# A nanobody against an archaeal MoaD family protein

A phenylalanine in a surface loop is the landmark of this site on a MoaD family protein from unclassified Candidatus Bathyarchaeota. Beside it lie a largely hydrophobic strand surface, an arginine, a glycine-containing turn and a proline-rich loop. The binder is a nanobody, and all structures and outcomes here are computed predictions rather than measurements.

Target sequence: MGEKDTLRVKVRYFTTLRELAGRAEEELVIKEGSTLADLIEEVASKYGKEAREYLYHRGKLERAYQAVYFLINGKNSKVLSGLKTRLRDGDVVAIIPPIGGGELEHGASSSPGKTAL

Starting nanobody: EVQLVESGGGLVQAGGSLRLSCVASGINVGNALLAWYRQPPGNERDWVATIYLEYTWYADSVKGRFTVSRDNAKNTLYLQMNSLEPEDTATYYCWDGPHEIWGQGTLVTVSS

In silico complex, binder last:
Amino acid sequence: MGEKDTLRVKVRYFTTLRELAGRAEEELVIKEGSTLADLIEEVASKYGKEAREYLYHRGKLERAYQAVYFLINGKNSKVLSGLKTRLRDGDVVAIIPPIGGGELEHGASSSPGKTAL
Amino acid sequence: EVQLVESGGGLVQAGGSLRLSCVASGINVGNALLAWYRQPPGNERDWVATIYLEYTWYADSVKGRFTVSRDNAKNTLYLQMNSLEPEDTATYYCWDGPHEIWGQGTLVTVSS
Repeated sequence: MGEKDTLRVKVRYFTTLRELAGRAEEELVIKEGSTLADLIEEVASKYGKEAREYLYHRGKLERAYQAVYFLINGKNSKVLSGLKTRLRDGDVVAIIPPIGGGELEHGASSSPGKTAL
Repeated sequence: EVQLVESGGGLVQAGGSLRLSCVASGINVGNALLAWYRQPPGNERDWVATIYLEYTWYADSVKGRFTVSRDNAKNTLYLQMNSLEPEDTATYYCWDGPHEIWGQGTLVTVSS
């Protein structure tokens, strides 16, 4: 009788998320069968309200996904299965801030923390 | 307005080398999320390589043979392709992630 299998995934943080996590990267242990959406929730739960607001812009993961880039092993998750992409053991997920043109940067209100700078 | 212009494609023998360039305007190549994709004749567009800050990523099929790099002074992204194989024949595109902008592409033909 054993526990359910788990996956080890490396997550890389930049700018705002790096500040909120207090680290540039870390390994997370997640349940086998987890998706990109599940990983995002794990990060949001781990680093509190500001991380959640960054990742779930206006309370919606779908909106954050459009503004923030998620690379899985360097490949844009949008050319995979998007938020439903299943993760595998040893995957590296980079959470890339919107750069020079995403909704979080582009004339619209960004996360409250970025505006306060 | 963001523009990406690829160049450097051509006909090359198998085993040869070629360097592609992507000149950018409207973004700073040094801190942009940039990638190379390729579209083989009659097939869908495939990811080749990504660069962001000090990090680079490569598709398994090109790892060890291709190198992505950039020259900030020229605002240019490069793809150095070594040990080319006929299967590398494709139109190569550079891509800017935040703006979802593609260049017009440059054709690479690798003869056997």

Numbering runs sequentially along each chain, without an antibody scheme. Mutations always belong to the binder, and each trial is built on and compared with the running best.

At the start, the binder's L33, in CDR1, rests on the target's Y69, L71 and I96. In CDR2, Y52, L53 and Y55 gather around that phenylalanine, target F14, while T50 and W57 meet the turn at target G74, as does framework W47. CDR3 approaches target Y69, N76, K78 and I99.

## CDR2 and the turn at target G74

With T50S+W57Y, the modelled complex seems more loosely bound. Serine keeps the hydrogen bond that T50 makes to the backbone of target G74. Tyrosine holds on to target N73 and G74, but trades tryptophan's contact with L71 for a hydrogen bond to R12. Both side chains shrink, so lost packing may be the cost, though neither can be blamed alone.

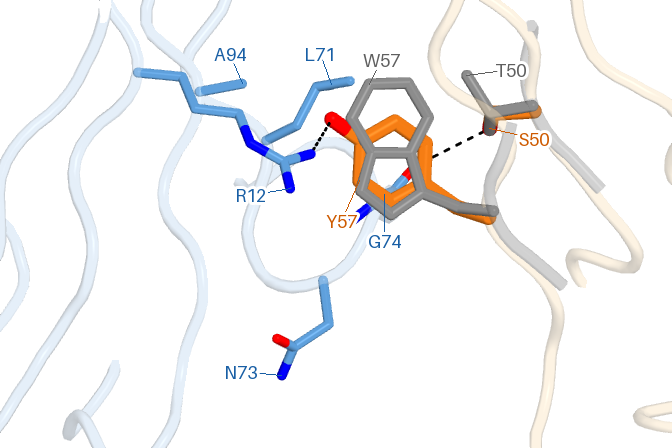
T50S+W57Y near target R12, L71, N73 and G74, with old side chains gray, new ones orange and target residues blue. Only one of the repeated predictions is pictured each time, with dashes for its possible hydrogen bonds; some don't hold up in repeat predictions, and the text doesn't count them.

Predicted binding under W57I is impaired. Of target L71, N73 and G74, isoleucine reaches only N73. The binder moves, and its L53 leaves target F14. A short, branched side chain seems a poor substitute for a broad ring here.

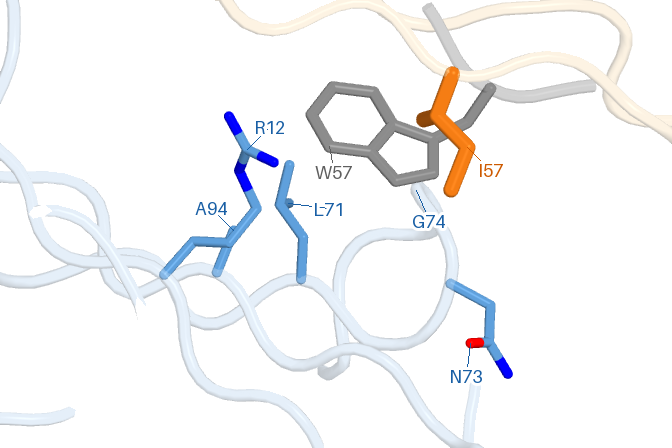
W57I beside target L71, N73 and G74.

## The edges of CDR3 and CDR1

If the binder is given E100D, it is expected to bind the target better, so the mutation is carried forward. Surprisingly, the salt bridge from this CDR3 position to target K78 disappears, and the shorter aspartate finds no lasting partner. As the binder resettles, its W95 meets target V79 and its P98 meets target Y69, while its G97 loses a backbone hydrogen bond to Y69. The new packing may outweigh these losses, since exposed salt bridges are often worth little.

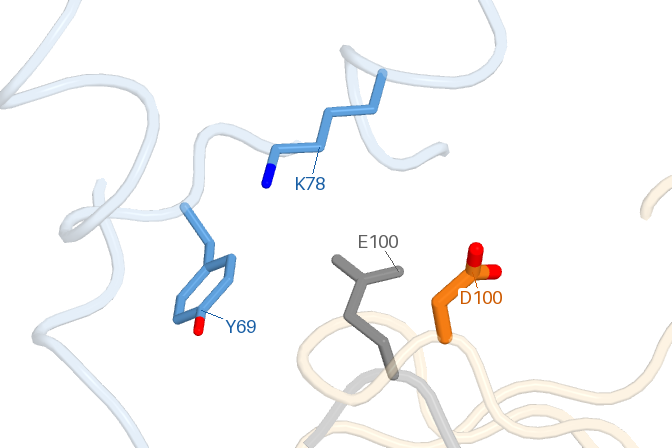
E100D with target Y69 and K78.

The G30R variant is predicted to associate about as readily as the running best, and is not kept. Neither glycine nor arginine at this CDR1 position engages the target consistently, which probably explains the tolerance. Binder W95 loses target V79 at no evident cost.

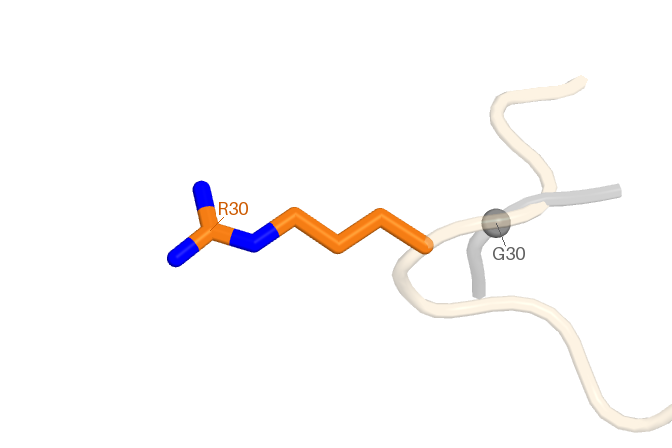
G30R, with no target residue close enough to be drawn.

## The hydrophobic patch and its rim

With L33D, the complex seems far more loosely bound, and no reliable binding arrangement is predicted. Leucine covers target Y69, L71 and I96. Aspartate would have to shed water to put a charge against this mostly nonpolar surface, a likely reason for the result.

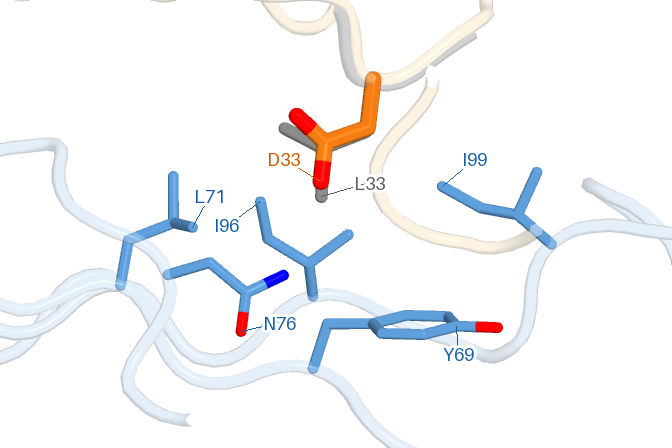
L33D laid onto the earlier design's pose, near target Y69, L71 and I96.

Computed binding under W57S is impaired. Serine only grazes target N73 and G74 and does not reach L71. In the adjusted pose, binder Y52 meets target P97, E54 forms a salt bridge with target R18, and Y55 hydrogen-bonds to the target's G74 backbone, while W95 leaves target V79. The gains apparently cannot replace the ring.

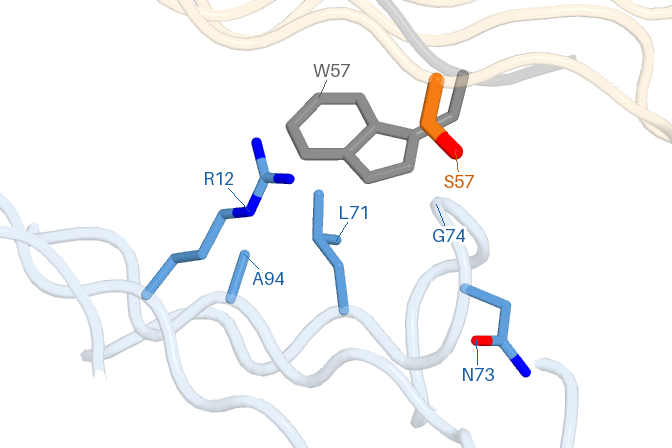
W57S beside target L71, N73 and G74.

Given G30R+Y52F, the binder is expected to bind worse. R30 again has no regular partner. Phenylalanine keeps tyrosine's contacts with target F14 and I96 and adds P97 and I99, while the binder shifts and its W95 loses target V79. Since G30R alone is neutral, suspicion falls on the missing hydroxyl, although the contacts do not show why it would matter.

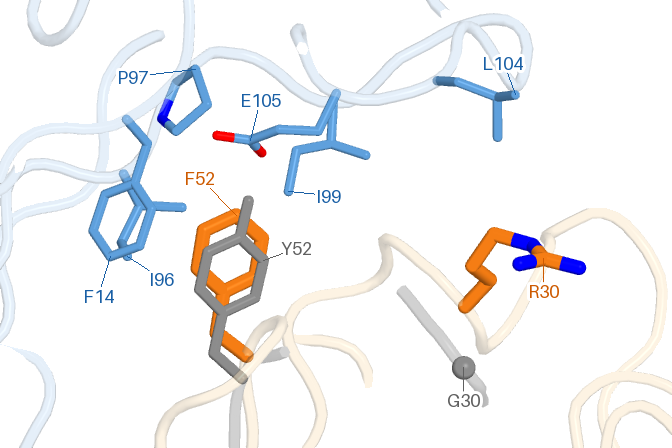
G30R+Y52F, with target F14, I96, P97 and I99.

The Y52N variant is predicted to associate far less readily than the running best. Asparagine merely brushes target F14 and I96, where tyrosine lies against both. The binder repositions so that its E54 reaches target F14 and pairs with R18, but a small polar side chain probably leaves too much hydrophobic surface uncovered.

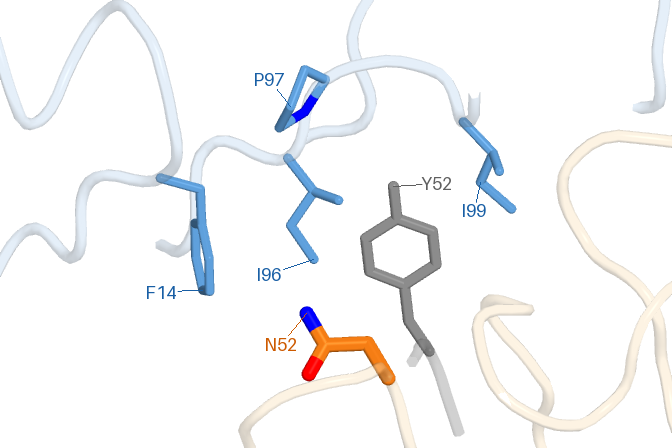
Y52N facing target F14 and I96.

## CDR2 and CDR3 across the strand surface

With W57Y+P98R, the predicted complex seems more tightly bound, and both mutations join the running best. Y57 again exchanges target L71 for a hydrogen bond to R12, keeping N73 and G74. In CDR3, proline touches only target Y69. Arginine keeps that contact, adds target I99, and forms hydrogen bonds with target Y69 through its own backbone and with the backbone of target P97. Binder L33 slips off Y69 as the pose adjusts. Arginine's reach, and a backbone NH that proline lacks, could both help, but this trial cannot divide the credit between the mutations.

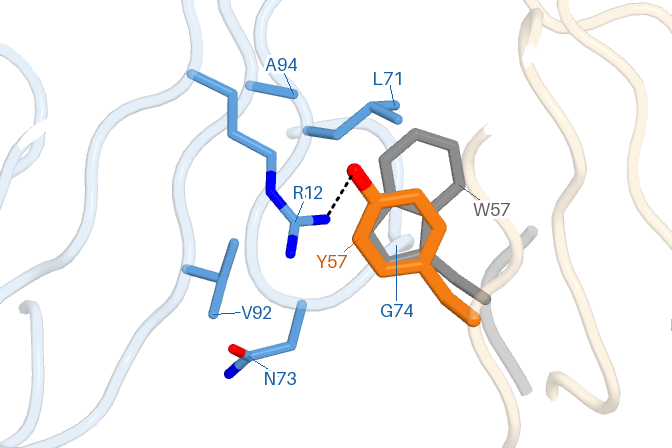
W57Y near target R12, N73 and G74.

Predicted binding under Y52R+G97I is severely impaired, with no trustworthy pose. Y52R replaces a ring lying on target F14, I96 and P97 with a positive charge not far from target R12. G97I puts a branched side chain where glycine skims target Y69 and N76, and may restrict the loop. Either could be responsible.

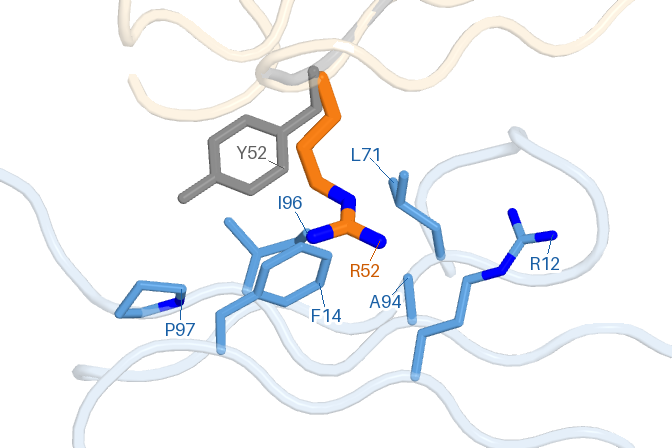
Y52R laid onto the earlier design's pose, near target R12, F14, I96 and P97.

If the binder is given G97M, it is expected to bind better, and this becomes the running best. Where glycine hardly reaches target Y69 and N76, methionine lies against both and extends to L71. The binder moves, and its W95 gives up target N76. A flexible, unbranched hydrophobic chain seems to fill space that glycine leaves empty.

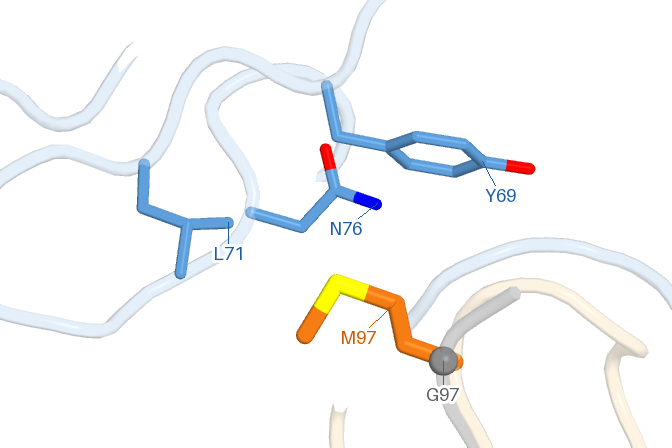
G97M with target Y69, L71 and N76, the old binder laid onto the new pose.

The T50V variant is predicted to associate far less readily than the running best. Valine has nearly threonine's shape but no hydroxyl, so the hydrogen bond to the target's G74 backbone is lost and only faint contact with L71 and G74 remains. In the displaced binder, M97 also loses target N76 and H99 loses target I99. That hydrogen bond probably anchors the whole arrangement.

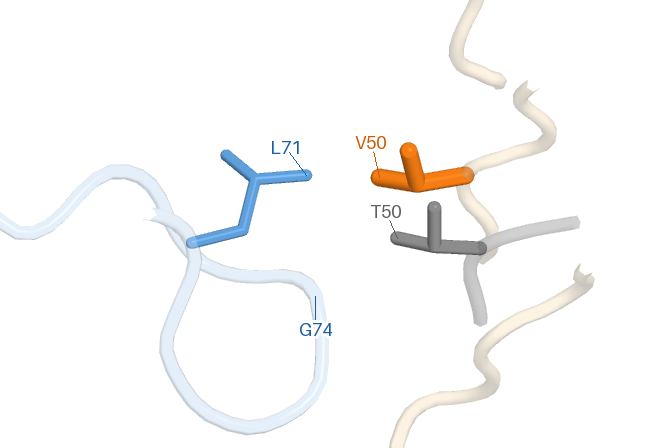
T50V beside target L71 and G74.

With M97D+R98S, the complex seems far more loosely bound, and the prediction yields no dependable pose. Aspartate puts a charge in place of the methionine covering target Y69, L71 and N76. Serine is too short to copy arginine's reach across target Y69, P97, P98 and I99. Both changes plausibly hurt, in unknown proportions.

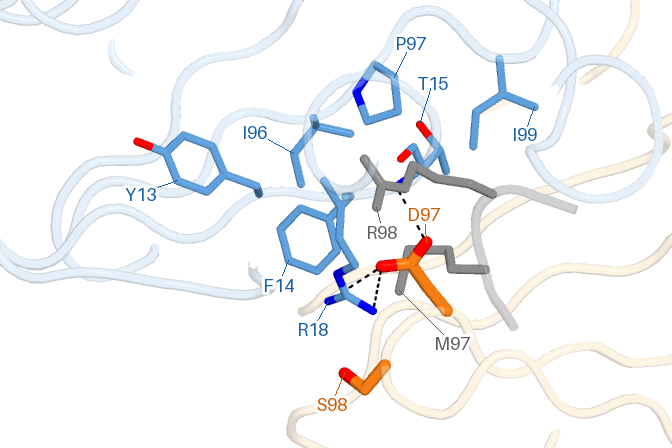
M97D+R98S, with target F14, R18, I96, P97 and I99.

Computed binding under Y57L is severely impaired. Leucine still touches target N73 and G74 but cannot hydrogen-bond to R12. The binder shifts, taking its L53 off target F14. New contacts from W47 to target N73, Y52 to target P97 and Y55 to the target's G74 backbone do not make up for it. As with isoleucine and serine, the missing ring is the likely problem, here along with its hydroxyl.

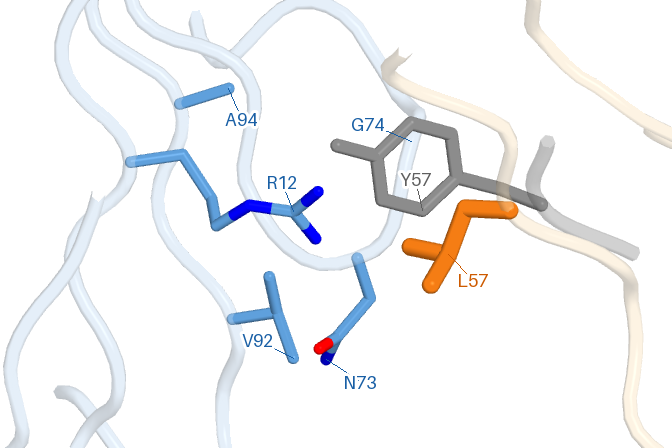
Y57L near target R12, N73 and G74.

## CDR1 and CDR2 around target F14

Given L33F+L53V, the binder is expected to bind worse. Leucine 33 sits on target Y69, L71 and I96, whereas phenylalanine lies on F14, I96 and P97. Valine keeps only a trace of L53's contact with F14. Binder Y52 swings from target I96 toward L71 and A94 and hydrogen-bonds to R12, while Y55 loses target F14 and M97 loses target N76. The larger ring may be crowding its neighbors out of place.

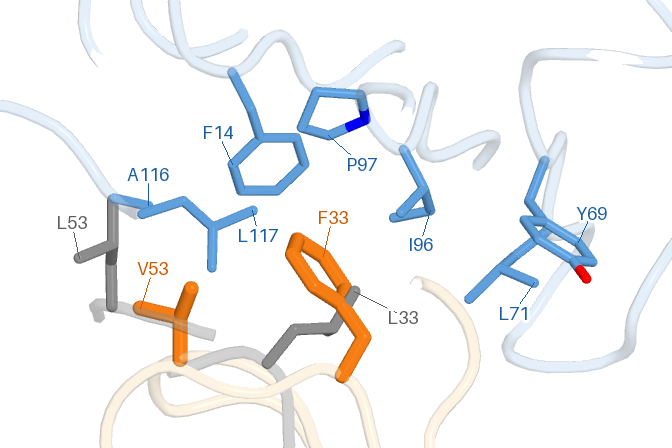
L33F+L53V among target F14, Y69, L71, I96 and P97.

The L33F+L53Y variant is predicted to associate less readily than the running best. Tyrosine at 53 preserves the contact with target F14, yet F33 makes the same move, and binder Y52, Y55 and M97 change partners or lose them just as before. This repetition points toward the shared L33F, although it is never tested alone.

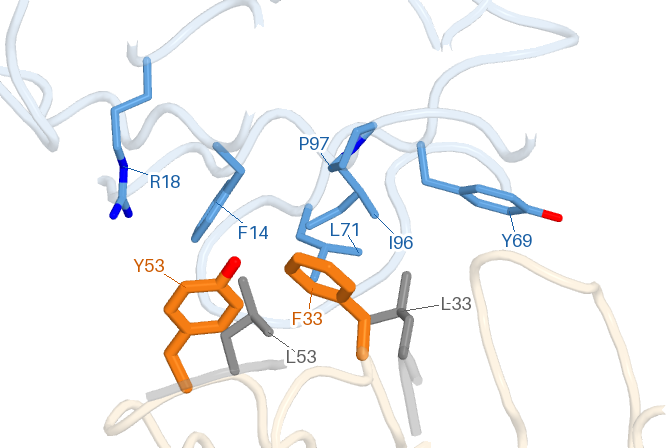
L33F+L53Y among target F14, Y69, L71, I96 and P97.

## The target's proline-rich loop and R12

With R98G, the modelled complex seems more loosely bound. Glycine keeps the backbone hydrogen bond to target Y69, but loses arginine's packing against target Y69, P98 and I99 and its hydrogen bond to the target's P97 backbone. The binder resettles with L33 and Y52 on target I99, and H99 moves from there to target G100. This single mutation suggests that the arginine side chain contributes beyond its backbone.

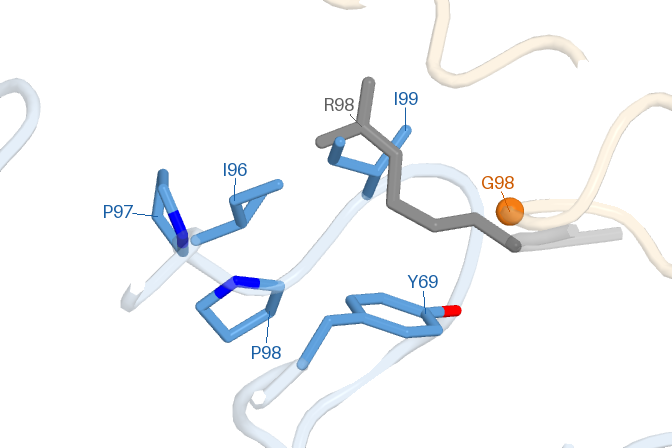
R98G beside target Y69, P97, P98 and I99.

Predicted binding under Y57K+R98T is severely impaired, and the binder cannot be placed with confidence. Lysine removes the ring that meets target N73 and G74 and could repel R12, tyrosine's hydrogen-bond partner. Threonine lacks arginine's reach along the target's P97 to I99. Their separate effects are unknown.

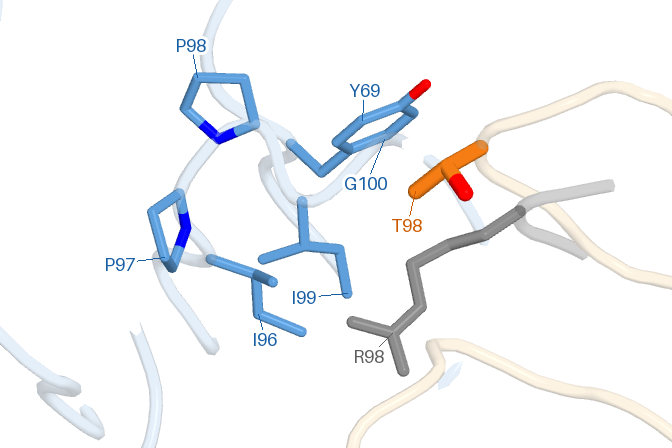
R98T beside target Y69, P97, P98 and I99.

## What this target wants from a binder

The best design overall carries W57Y+G97M+P98R+E100D. It is predicted to bind far better than the starting nanobody, with a confidently modelled interface.

Final nanobody: EVQLVESGGGLVQAGGSLRLSCVASGINVGNALLAWYRQPPGNERDWVATIYLEYTYYADSVKGRFTVSRDNAKNTLYLQMNSLEPEDTATYYCWDMRHDIWGQGTLVTVSS

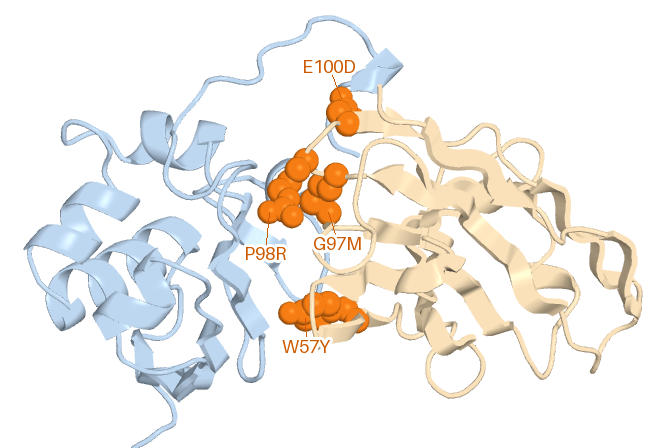
The final complex, with the target pale blue, the binder pale orange and side chains that differ from the start as orange spheres.

The predictions favor hydrophobic cover over target Y69, L71 and I96, supplied by leucine at binder position 33 and methionine at 97. Around target F14 they favor tyrosine at 52, accompanied by L53 and Y55. At the target's G74 turn they favor threonine at 50, whose hydroxyl binds the backbone, and an aromatic ring at 57, where tyrosine also reaches target R12. At 98 they favor arginine, long enough to lie along the target's proline-rich loop and hydrogen-bond to it. Aspartate is preferred to glutamate at 100 despite the lost salt bridge, and position 30 appears to matter little.

They argue against charge on the hydrophobic patch, losing the ring at 52 or 57, removing the hydroxyl at 50, shortening the side chain at 98 and, more tentatively, adding a bulky ring at 33.